# Editing a nanobody against an HPr family phosphocarrier protein

The target is an HPr family phosphocarrier protein from Sediminispirochaeta: MVERTAAIKNRAGIHVRPSGVIIGALNELPVDVRAESDGYEVELNSVMALLSLGLVAGDRVKLKIEGSEAQKYADQIVELFERRYDFPPKENTPQKE

The starting nanobody, numbered sequentially along its chain: QVQLVESGGGLVQPGGSLRLSCAASGSVFGFPIVGWYRQAPGKQRELVAHIRGLVKTGYADSVKGRFTISRDNAKNTVYLQMNSLKPEDTAVYYCNEILTAEQLDFGAPVDEYDSWGQGTQVTVSS

This is the structural model for those sequences.
């Protein structure tokens, strides 16, 4: 088991779209990942599980990575959480309407 | 986009309790971030509590230990339980969706929201 901490850099946080990208990527790796933030821990096996963490920009999330190749993929997994998914002017905060 | 309606206000004596409701009028996916705000006469509207994800909450110092925010996702409703009420808590209370991490900051300007509900009046008589 490998532990890493990721700092959320996406300005709108880990909303539905980044959550889908992250979960999709994790499903292709030979690892099992649990995430913990502010004392609440979930298994990252669905978009809803990831969304339940309520991760916003500036949050830190602890990643517990299990599998025989956990060390190999650990930095890649951290990058998934630290990635900026929002892009300038056409993509921004979850908008009213 | 979430439309929110406040209810549950009323007149109470100091030390009393009220529970406010913030009900979403449409389908909701995930865990929208919701803040409770209040505006006392002659004062600016201020954030008093917020909830994000399933369990993450925050409170303004003036209400910590007395107010509790919670959510019931089956009913698409966020609650503000207000205990040990003081005359200083007298205000119109509003809820709104928080869209950015900066909006979670207590003391942040709130004039950037383009709409507010009617609010619900809470009056604590001395």
């Amino acid at each position: 088991m490998v532990e890493r901490t990721a700092a959320i850099k996406n300005r709108a946080g880990i909303h539905v779209r980044p959550s889908g990208v992250i979960i999709g990527a994790l499903n292709e790796l030979p690892v099992d990942v649990r995430a913990e933030s502010d004392g609440y821990e979930v298994e990252l096996n669905s978009v809803m599980a990831l969304l339940s963490l309520g991760l916003v920009a500036g949050d830190r999330v602890k990643l517990k990575i299990e599998g025989s190749e956990a060390q190999k993929y650990a930095d890649q997994i951290v990058e998934l959480f630290e990635r900026r998914y929002d892009f300038p002017p056409k993509e921004n905060t979850p908008q009213k309407e | 986009q979430v439309q929110l309606v406040e209810s549950g206000g009323g007149l109470v004596q100091p030390g009393g309790s009220l529970r406010l409701s913030c009900a979403a009028s449409g389908s909701v996916f995930g865990f929208p971030i919701v803040g409770w705000y209040r505006q006392a006469p002659g004062k600016q509207r201020e954030l008093v509590a917020h909830i994000r994800g399933l369990v993450k909450t925050g409170y303004a110092d003036s209400v910590k230990g007395r107010f509790t925010i919670s959510r019931d996702n089956a009913k698409n409703t966020v609650y503000l339980q207000m205990n040990s009420l003081k005359p200083e808590d007298t205000a119109v209370y509003y809820c709104n969706e928080i869209l950015t991490a900066e909006q979670l900051d207590f003391g942040a300007p709130v004039d950037e929201y383009d709409s507010w509900g009617q609010g619900t009046q809470v009056t604590v008589s001395s």

All structures and binding outcomes here are computed, not measured.

## Gly30→Tyr/Glu102→Asp/Tyr113→Phe

Gly30→Tyr/Glu102→Asp/Tyr113→Phe, compared with the starting design, is predicted to reduce affinity. In CDR1, Tyr30 settles on the target's hydrophobic Val16, Met48 and Leu51, but the binder's Phe29 loses those same partners. The new ring seems to displace its neighbor without adding coverage. Neither CDR3 edit makes a stable contact, and the start remains the working design.

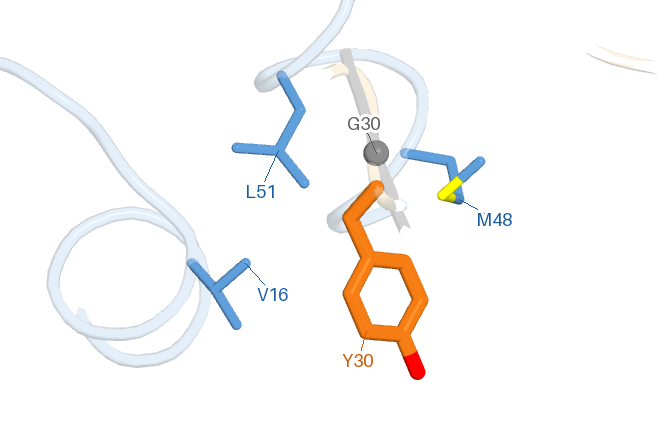
Gly30→Tyr beside target Val16, Met48 and Leu51, with the old side chain gray, the new one orange and target residues blue. Dashes in these pictures mark polar contacts in a single prediction; the description keeps to bonds found in a majority of the models.

## Phe29→Leu/Lys56→Arg

Phe29→Leu/Lys56→Arg greatly hurts predicted binding. With no reliable pose, the cause is unclear. The mutant shrinks the CDR1 ring covering the hydrophobic patch and reshapes the CDR2 lysine that forms salt bridges with target Asp38 and Asp59.

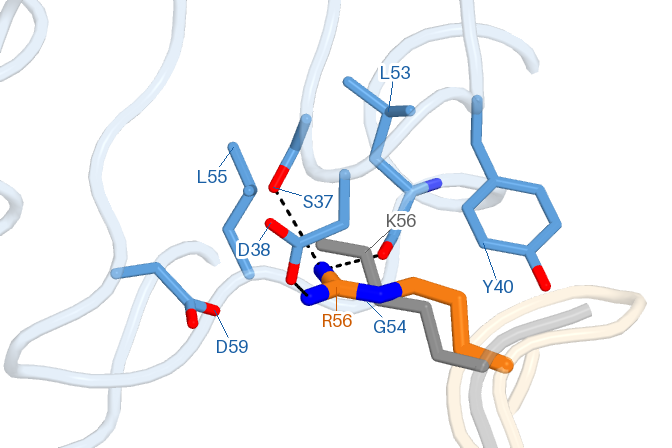
Lys56→Arg near target Ser37, Asp38, Tyr40 and Asp59.

## Gly30→Tyr/Phe31→Glu/Leu54→Tyr/Tyr113→Arg

Predicted affinity for Gly30→Tyr/Phe31→Glu/Leu54→Tyr/Tyr113→Arg falls sharply, and the binder cannot be placed with confidence. Phe31 normally rests on target Met48, Leu51 and Ser52. A carboxylate is costly to bury on such a largely nonpolar surface, although the other edits may contribute.

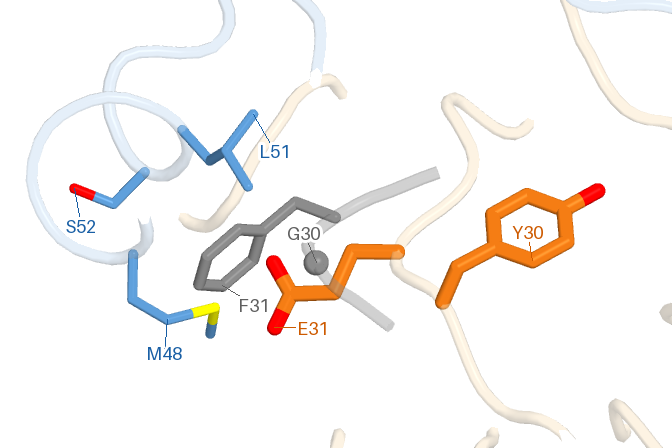
Phe31→Glu and Gly30→Tyr, overlaid on the earlier pose, by target Met48, Leu51 and Ser52.

## Gly30→Val/Phe31→Leu/Gly53→His/Leu99→Phe

Gly30→Val/Phe31→Leu/Gly53→His/Leu99→Phe is predicted to reduce affinity greatly, leaving no dependable structure. The binder's Gly53 lies close to the target stretch from Leu51 to Gly54, so histidine may crowd it. Replacing two glycines could also restrict the shapes the loops can adopt.

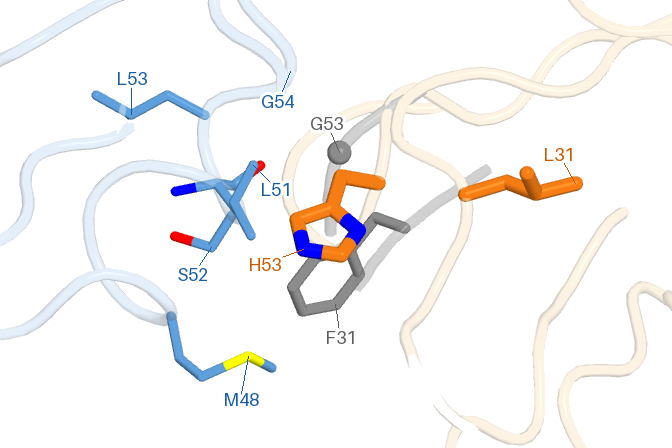
Gly53→His and Phe31→Leu near target Met48 and Leu51 through Gly54.

## Phe29→Met/Gly30→Arg/Leu54→Phe/Lys56→Leu

Modelled binding suffers badly with Phe29→Met/Gly30→Arg/Leu54→Phe/Lys56→Leu, and the pose is uncertain. Leucine cannot reproduce Lys56's salt bridges or its hydrogen bonds to target Ser37 and the Leu53 backbone. That loss is a plausible cause, though not an isolated one.

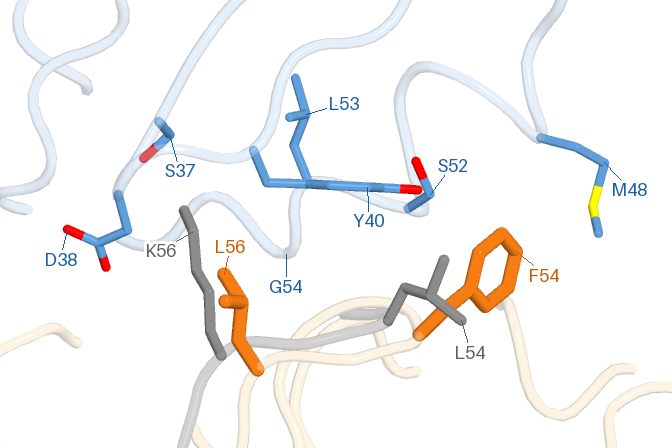
Lys56→Leu and Leu54→Phe near target Ser37, Asp38, Tyr40 and Leu53.

## Val55→Ala/Leu104→Val

Predicted affinity for Val55→Ala/Leu104→Val goes down. Ala55 still touches target Tyr40 and adds a backbone hydrogen bond to it, while the binder's Lys56 replaces Leu54 against that ring. In CDR3, the shorter Val104 no longer reaches target Val56. Lost nonpolar contact may outweigh the new bond.

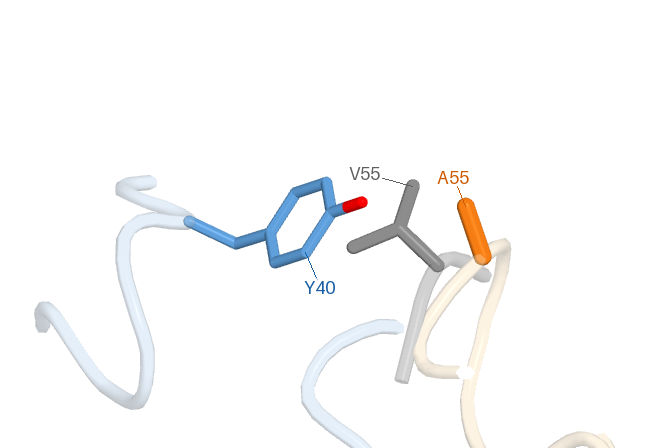
Val55→Ala beside target Tyr40.

## Phe31→Tyr/Leu99→Tyr

Phe31→Tyr/Leu99→Tyr, compared with the working design, is predicted to preserve affinity. Tyr31 keeps the contacts with target Met48, Leu51 and Ser52, and Tyr99 meets target Pro94 as leucine did. Both rings fit without finding new partners, and neither edit is kept.

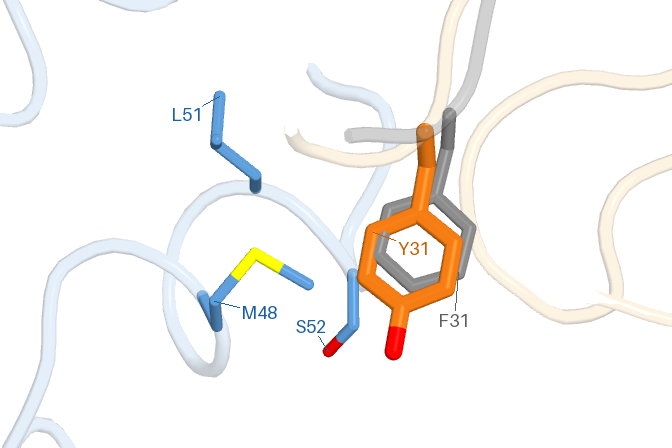
Phe31→Tyr beside target Met48, Leu51 and Ser52.

## Phe29→Tyr/Ile33→Ser/Gly53→Asn/Glu102→Asp

Phe29→Tyr/Ile33→Ser/Gly53→Asn/Glu102→Asp hurts computed binding severely. No trustworthy pose emerges, so any explanation is tentative. Tyr29 would bring a hydroxyl to the target's hydrophobic patch, and Asn53 adds bulk where the binder's glycine runs close to the target.

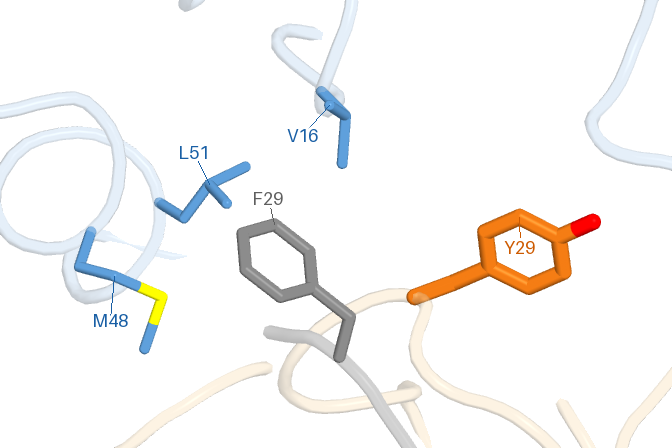
Phe29→Tyr, overlaid on the earlier pose, by target Val16, Met48 and Leu51.

## Ile33→Ala/Lys56→Arg/Leu99→Lys

Predicted affinity for Ile33→Ala/Lys56→Arg/Leu99→Lys goes up, and this mutant becomes the working design. The binder shifts on the target. Arg56 gives up lysine's salt bridge to target Asp59 but keeps the one to Asp38, rests against Tyr40, and hydrogen-bonds to the Ser37 side chain and the Ser37 and Leu53 backbones. Arginine's broad guanidinium group suits such a cluster of acceptors.

Lys99 leaves target Pro94, and both it and the binder's Ala101 form backbone-to-backbone hydrogen bonds with target Ala57. In CDR1, Ala33 only grazes target Val56, as isoleucine did. Phe31 leaves the hydrophobic patch, while Pro32 comes onto target His15 and Gly54. No single edit can take the credit, and the earlier setback with Arg56 shows how much its company matters.

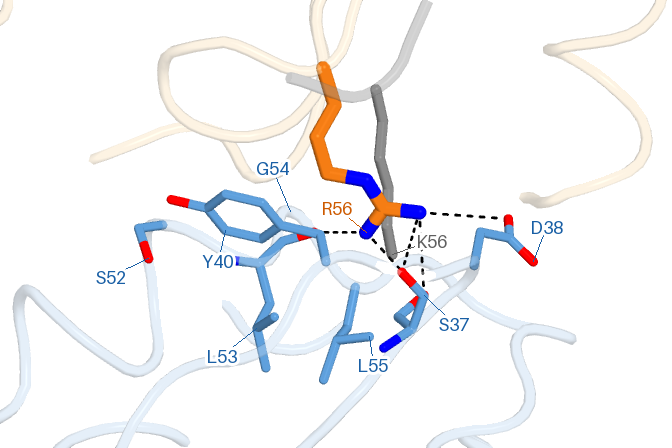
Lys56→Arg near target Ser37, Asp38, Tyr40 and Leu53.

## Phe29→Leu/Pro32→His

Phe29→Leu/Pro32→His is predicted to leave affinity about where it is. His32 loses proline's contacts with target His15 and Gly54, and Leu29 finds no lasting partner. The binder's Phe31 returns to target Met48, Leu51 and Ser52, which may compensate. The working design stays.

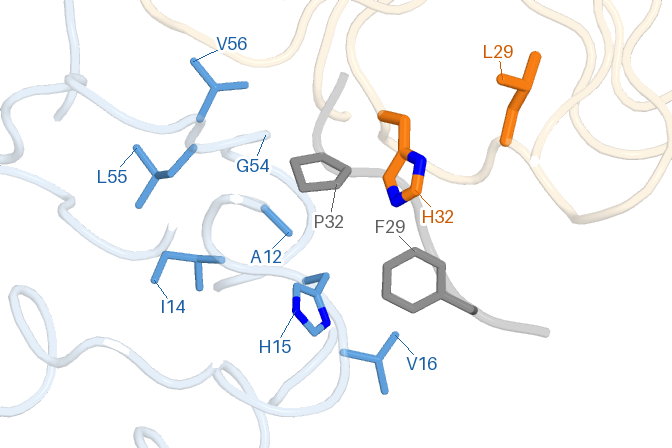
Pro32→His and Phe29→Leu near target His15, Val16 and Gly54.

## Phe29→Leu/Gly30→Ser/Val55→Glu/Arg56→Tyr

Phe29→Leu/Gly30→Ser/Val55→Glu/Arg56→Tyr greatly hurts modelled binding. Leu29 reaches target Leu51, but CDR2 loses much of its hold. Tyr56 still lies against target Tyr40 and Leu53, without arginine's hydrogen bonds or salt bridge. Glu55 drops valine's contact with Tyr40 and puts a negative charge near an already acidic part of the target.

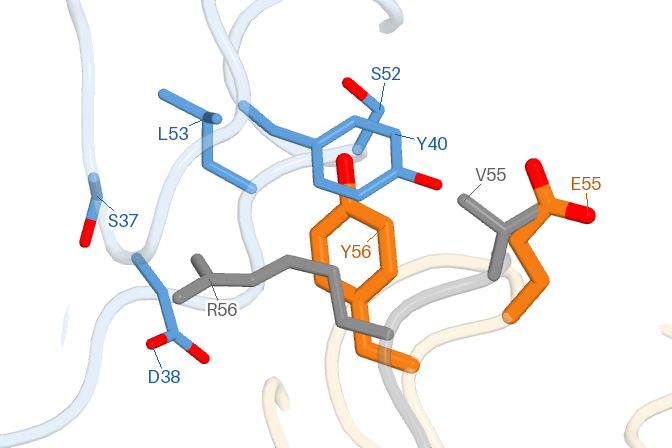
Arg56→Tyr and Val55→Glu near target Ser37, Asp38, Tyr40 and Leu53.

## Pro32→Tyr/Ile98→Phe/Leu104→Ile

Predicted affinity for Pro32→Tyr/Ile98→Phe/Leu104→Ile goes down. Tyr32 leaves target His15 and Gly54, and neither CDR3 edit improves on a glancing contact with target Val56. The pose moves and the binder's Phe31 regains the hydrophobic patch, but this time Arg52 and Arg56 lose hydrogen bonds to the backbones of target Gly54 and Ser37, respectively. That may explain why this mutant fares worse than the one with His32.

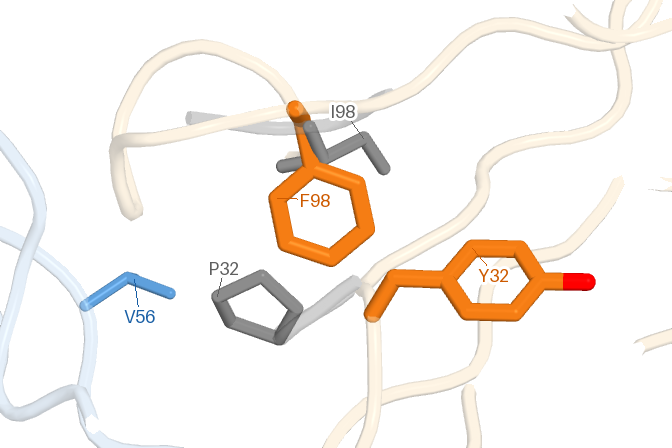
Pro32→Tyr and Ile98→Phe with target Val56, the old binder overlaid on the new pose.

## Phe29→Leu/Gly30→Ser

Phe29→Leu/Gly30→Ser is predicted to enhance affinity, and both edits are carried forward. Since the shift that came with Arg56, Phe29 has only brushed target His15 and Val16. Leu29 instead sits against target Leu51, a natural aliphatic match, while Ser30 lightly touches His15.

This pair also appeared alongside Val55→Glu/Arg56→Tyr, so that large predicted loss traces to the two CDR2 edits, though not to either alone.

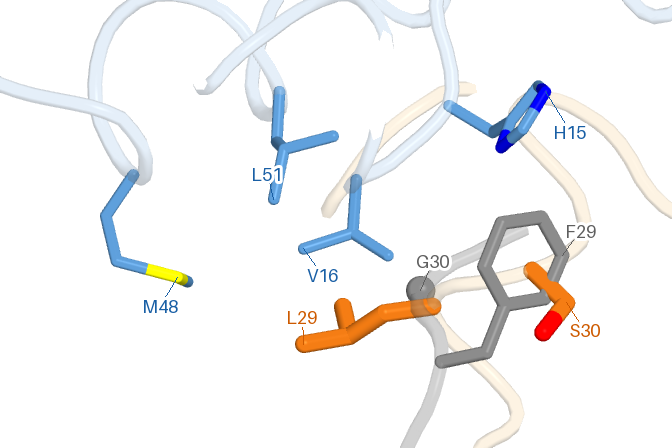
Phe29→Leu and Gly30→Ser near target His15, Val16, Met48 and Leu51.

## Gly58→Ala/Thr100→Asn/Gly107→Asp

Gly58→Ala/Thr100→Asn/Gly107→Asp neither helps nor hurts predicted binding. Asn100 in CDR3 sits more firmly on target Ala57 than threonine did, while Ala58 and Asp107 stay clear of the target. The extra contact brings no evident benefit here, and the mutant is set aside.

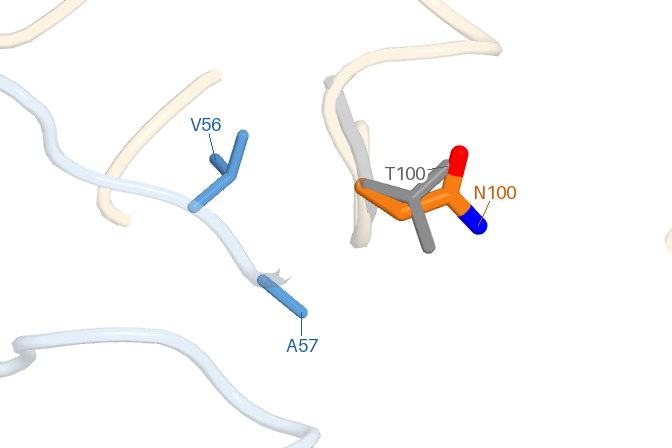
Thr100→Asn beside target Val56 and Ala57.

## Val28→Ile/Phe31→Ile/Gly58→Ala/Thr100→Asn

Predicted affinity for Val28→Ile/Phe31→Ile/Gly58→Ala/Thr100→Asn goes up, and all four edits join the working design. Asn100 again meets target Ala57. Ile28 and Ala58 make no stable contact, and Ile31 only skims target His15, but the binder's Leu29 gains a backbone-to-backbone hydrogen bond with target Val16.

Because Ala58 and Asn100 were also in the previous mutant, the difference lies in the two CDR1 edits or the absence of Asp107. The isoleucines may help by reshaping the loop so that its backbone meets the target.

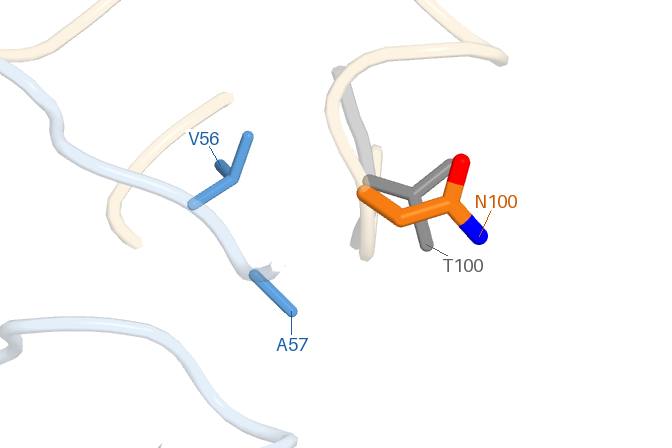
Thr100→Asn with target Val56 and Ala57.

## Leu29→Ile/Pro32→Ala/Arg52→Tyr

Leu29→Ile/Pro32→Ala/Arg52→Tyr is predicted to reduce affinity drastically, and no convincing pose remains. In the working design, Arg52 of CDR2 forms salt bridges with target Asp38 and Asp59 and hydrogen-bonds to the Gly54 backbone. Neutral tyrosine cannot supply those salt bridges. The other edits may also unsettle CDR1, where Leu29 holds target Val16 and Pro32 rests on target Gly13, His15 and Gly54.

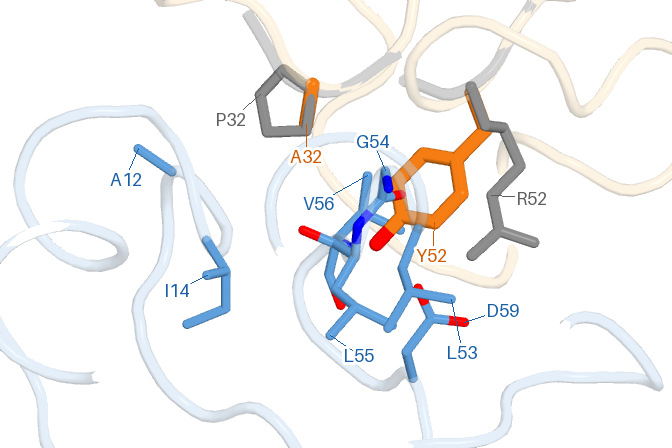
Arg52→Tyr and Pro32→Ala, overlaid on the earlier pose, near target Ile14, Gly54, Val56 and Asp59.

## Gly53→Tyr/Leu54→Ile/Leu104→Phe

Gly53→Tyr/Leu54→Ile/Leu104→Phe hurts computed binding. Tyr53 covers target Met48, Leu51 and Ser52, Phe104 reaches target Val56, and Ile54 makes no stable contact. Meanwhile, the binder's Leu29 loses its hydrogen bond to target Val16, Pro32 leaves target Gly13, and Arg52 loses its salt bridge to target Asp38. The added rings seem to cost more in established contacts than they return in packing.

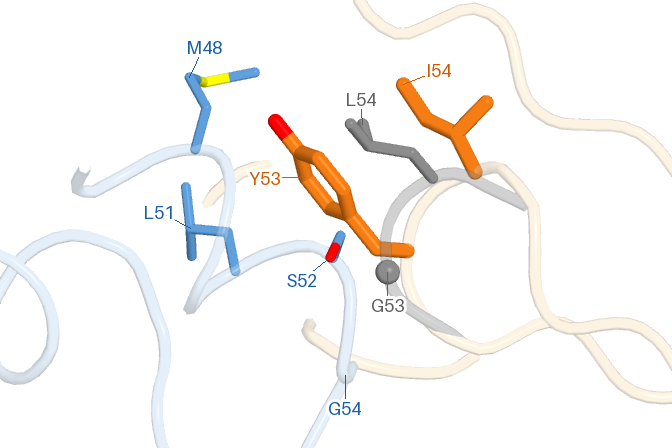
Gly53→Tyr and Leu54→Ile near target Met48, Leu51, Ser52 and Gly54.

## Leu29→Met/Arg52→Ser/Gly53→Ser/Asn100→Tyr

Predicted affinity for Leu29→Met/Arg52→Ser/Gly53→Ser/Asn100→Tyr drops steeply, with no reliable pose to inspect. Ser52 has neither the reach nor the charge to pair with the target's aspartates. Losing the arginine is a likely contributor, but the other edits also alter residues at the interface.

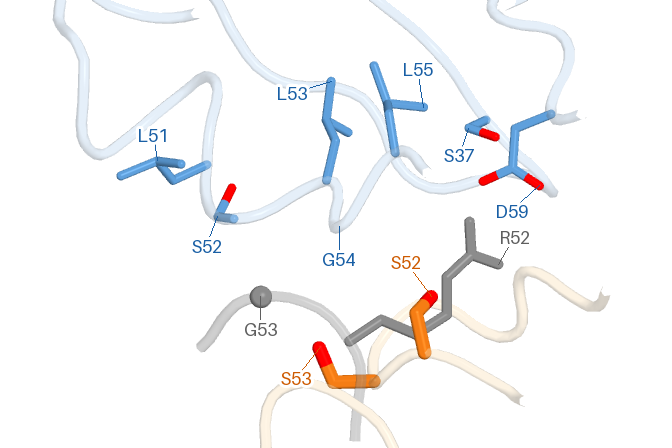
Arg52→Ser and Gly53→Ser near target Leu51 through Leu55 and Asp59.

## The resulting design

The best design overall carries Val28→Ile/Phe29→Leu/Gly30→Ser/Phe31→Ile/Ile33→Ala/Lys56→Arg/Gly58→Ala/Leu99→Lys/Thr100→Asn. It is predicted to bind far better than the start, with a confidently modelled interface.

Its sequence is: QVQLVESGGGLVQPGGSLRLSCAASGSILSIPAVGWYRQAPGKQRELVAHIRGLVRTAYADSVKGRFTISRDNAKNTVYLQMNSLKPEDTAVYYCNEIKNAEQLDFGAPVDEYDSWGQGTQVTVSS

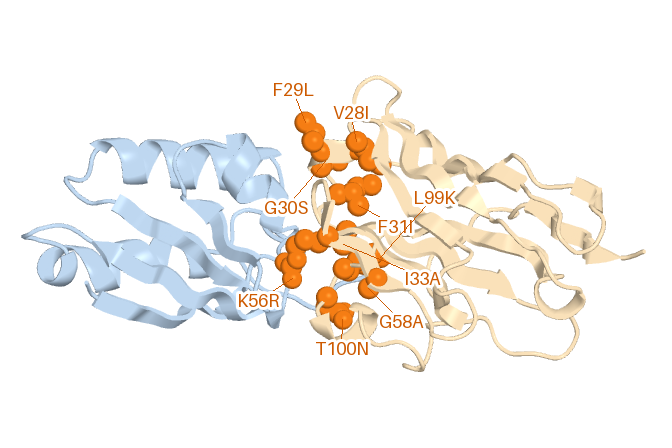
The whole final complex, with the target pale blue, the binder pale orange and side chains that differ from the start as orange spheres.

## What this target wants from a binder

The predictions favor positive, hydrogen-bonding side chains at binder positions 52 and 56. Arg52 pairs with target Asp38 and Asp59 and bonds to the Gly54 backbone, while Arg56 engages Ser37, Asp38, Tyr40 and Leu53. Every mutant that removes either charge is predicted to bind far worse, though each carries other edits too.

In CDR1, the favored arrangement is aliphatic and compact: Leu29 against target Val16, bonded through the backbone, and Pro32 against target Gly13, His15 and Gly54. In CDR3, the backbones of Lys99 and Ala101 bond to target Ala57, with Asn100 resting beside them, so loop shape may matter more there than side-chain identity.

The predictions also favor keeping the binder's Gly53, since every mutant replacing it loses ground, and the nonpolar Val55. Avoid acidic replacements at binder positions 31 and 55, and be wary of adding rings to fill the target's Met48 and Leu51 patch. Covering it brings no predicted gain when established contacts are lost in exchange.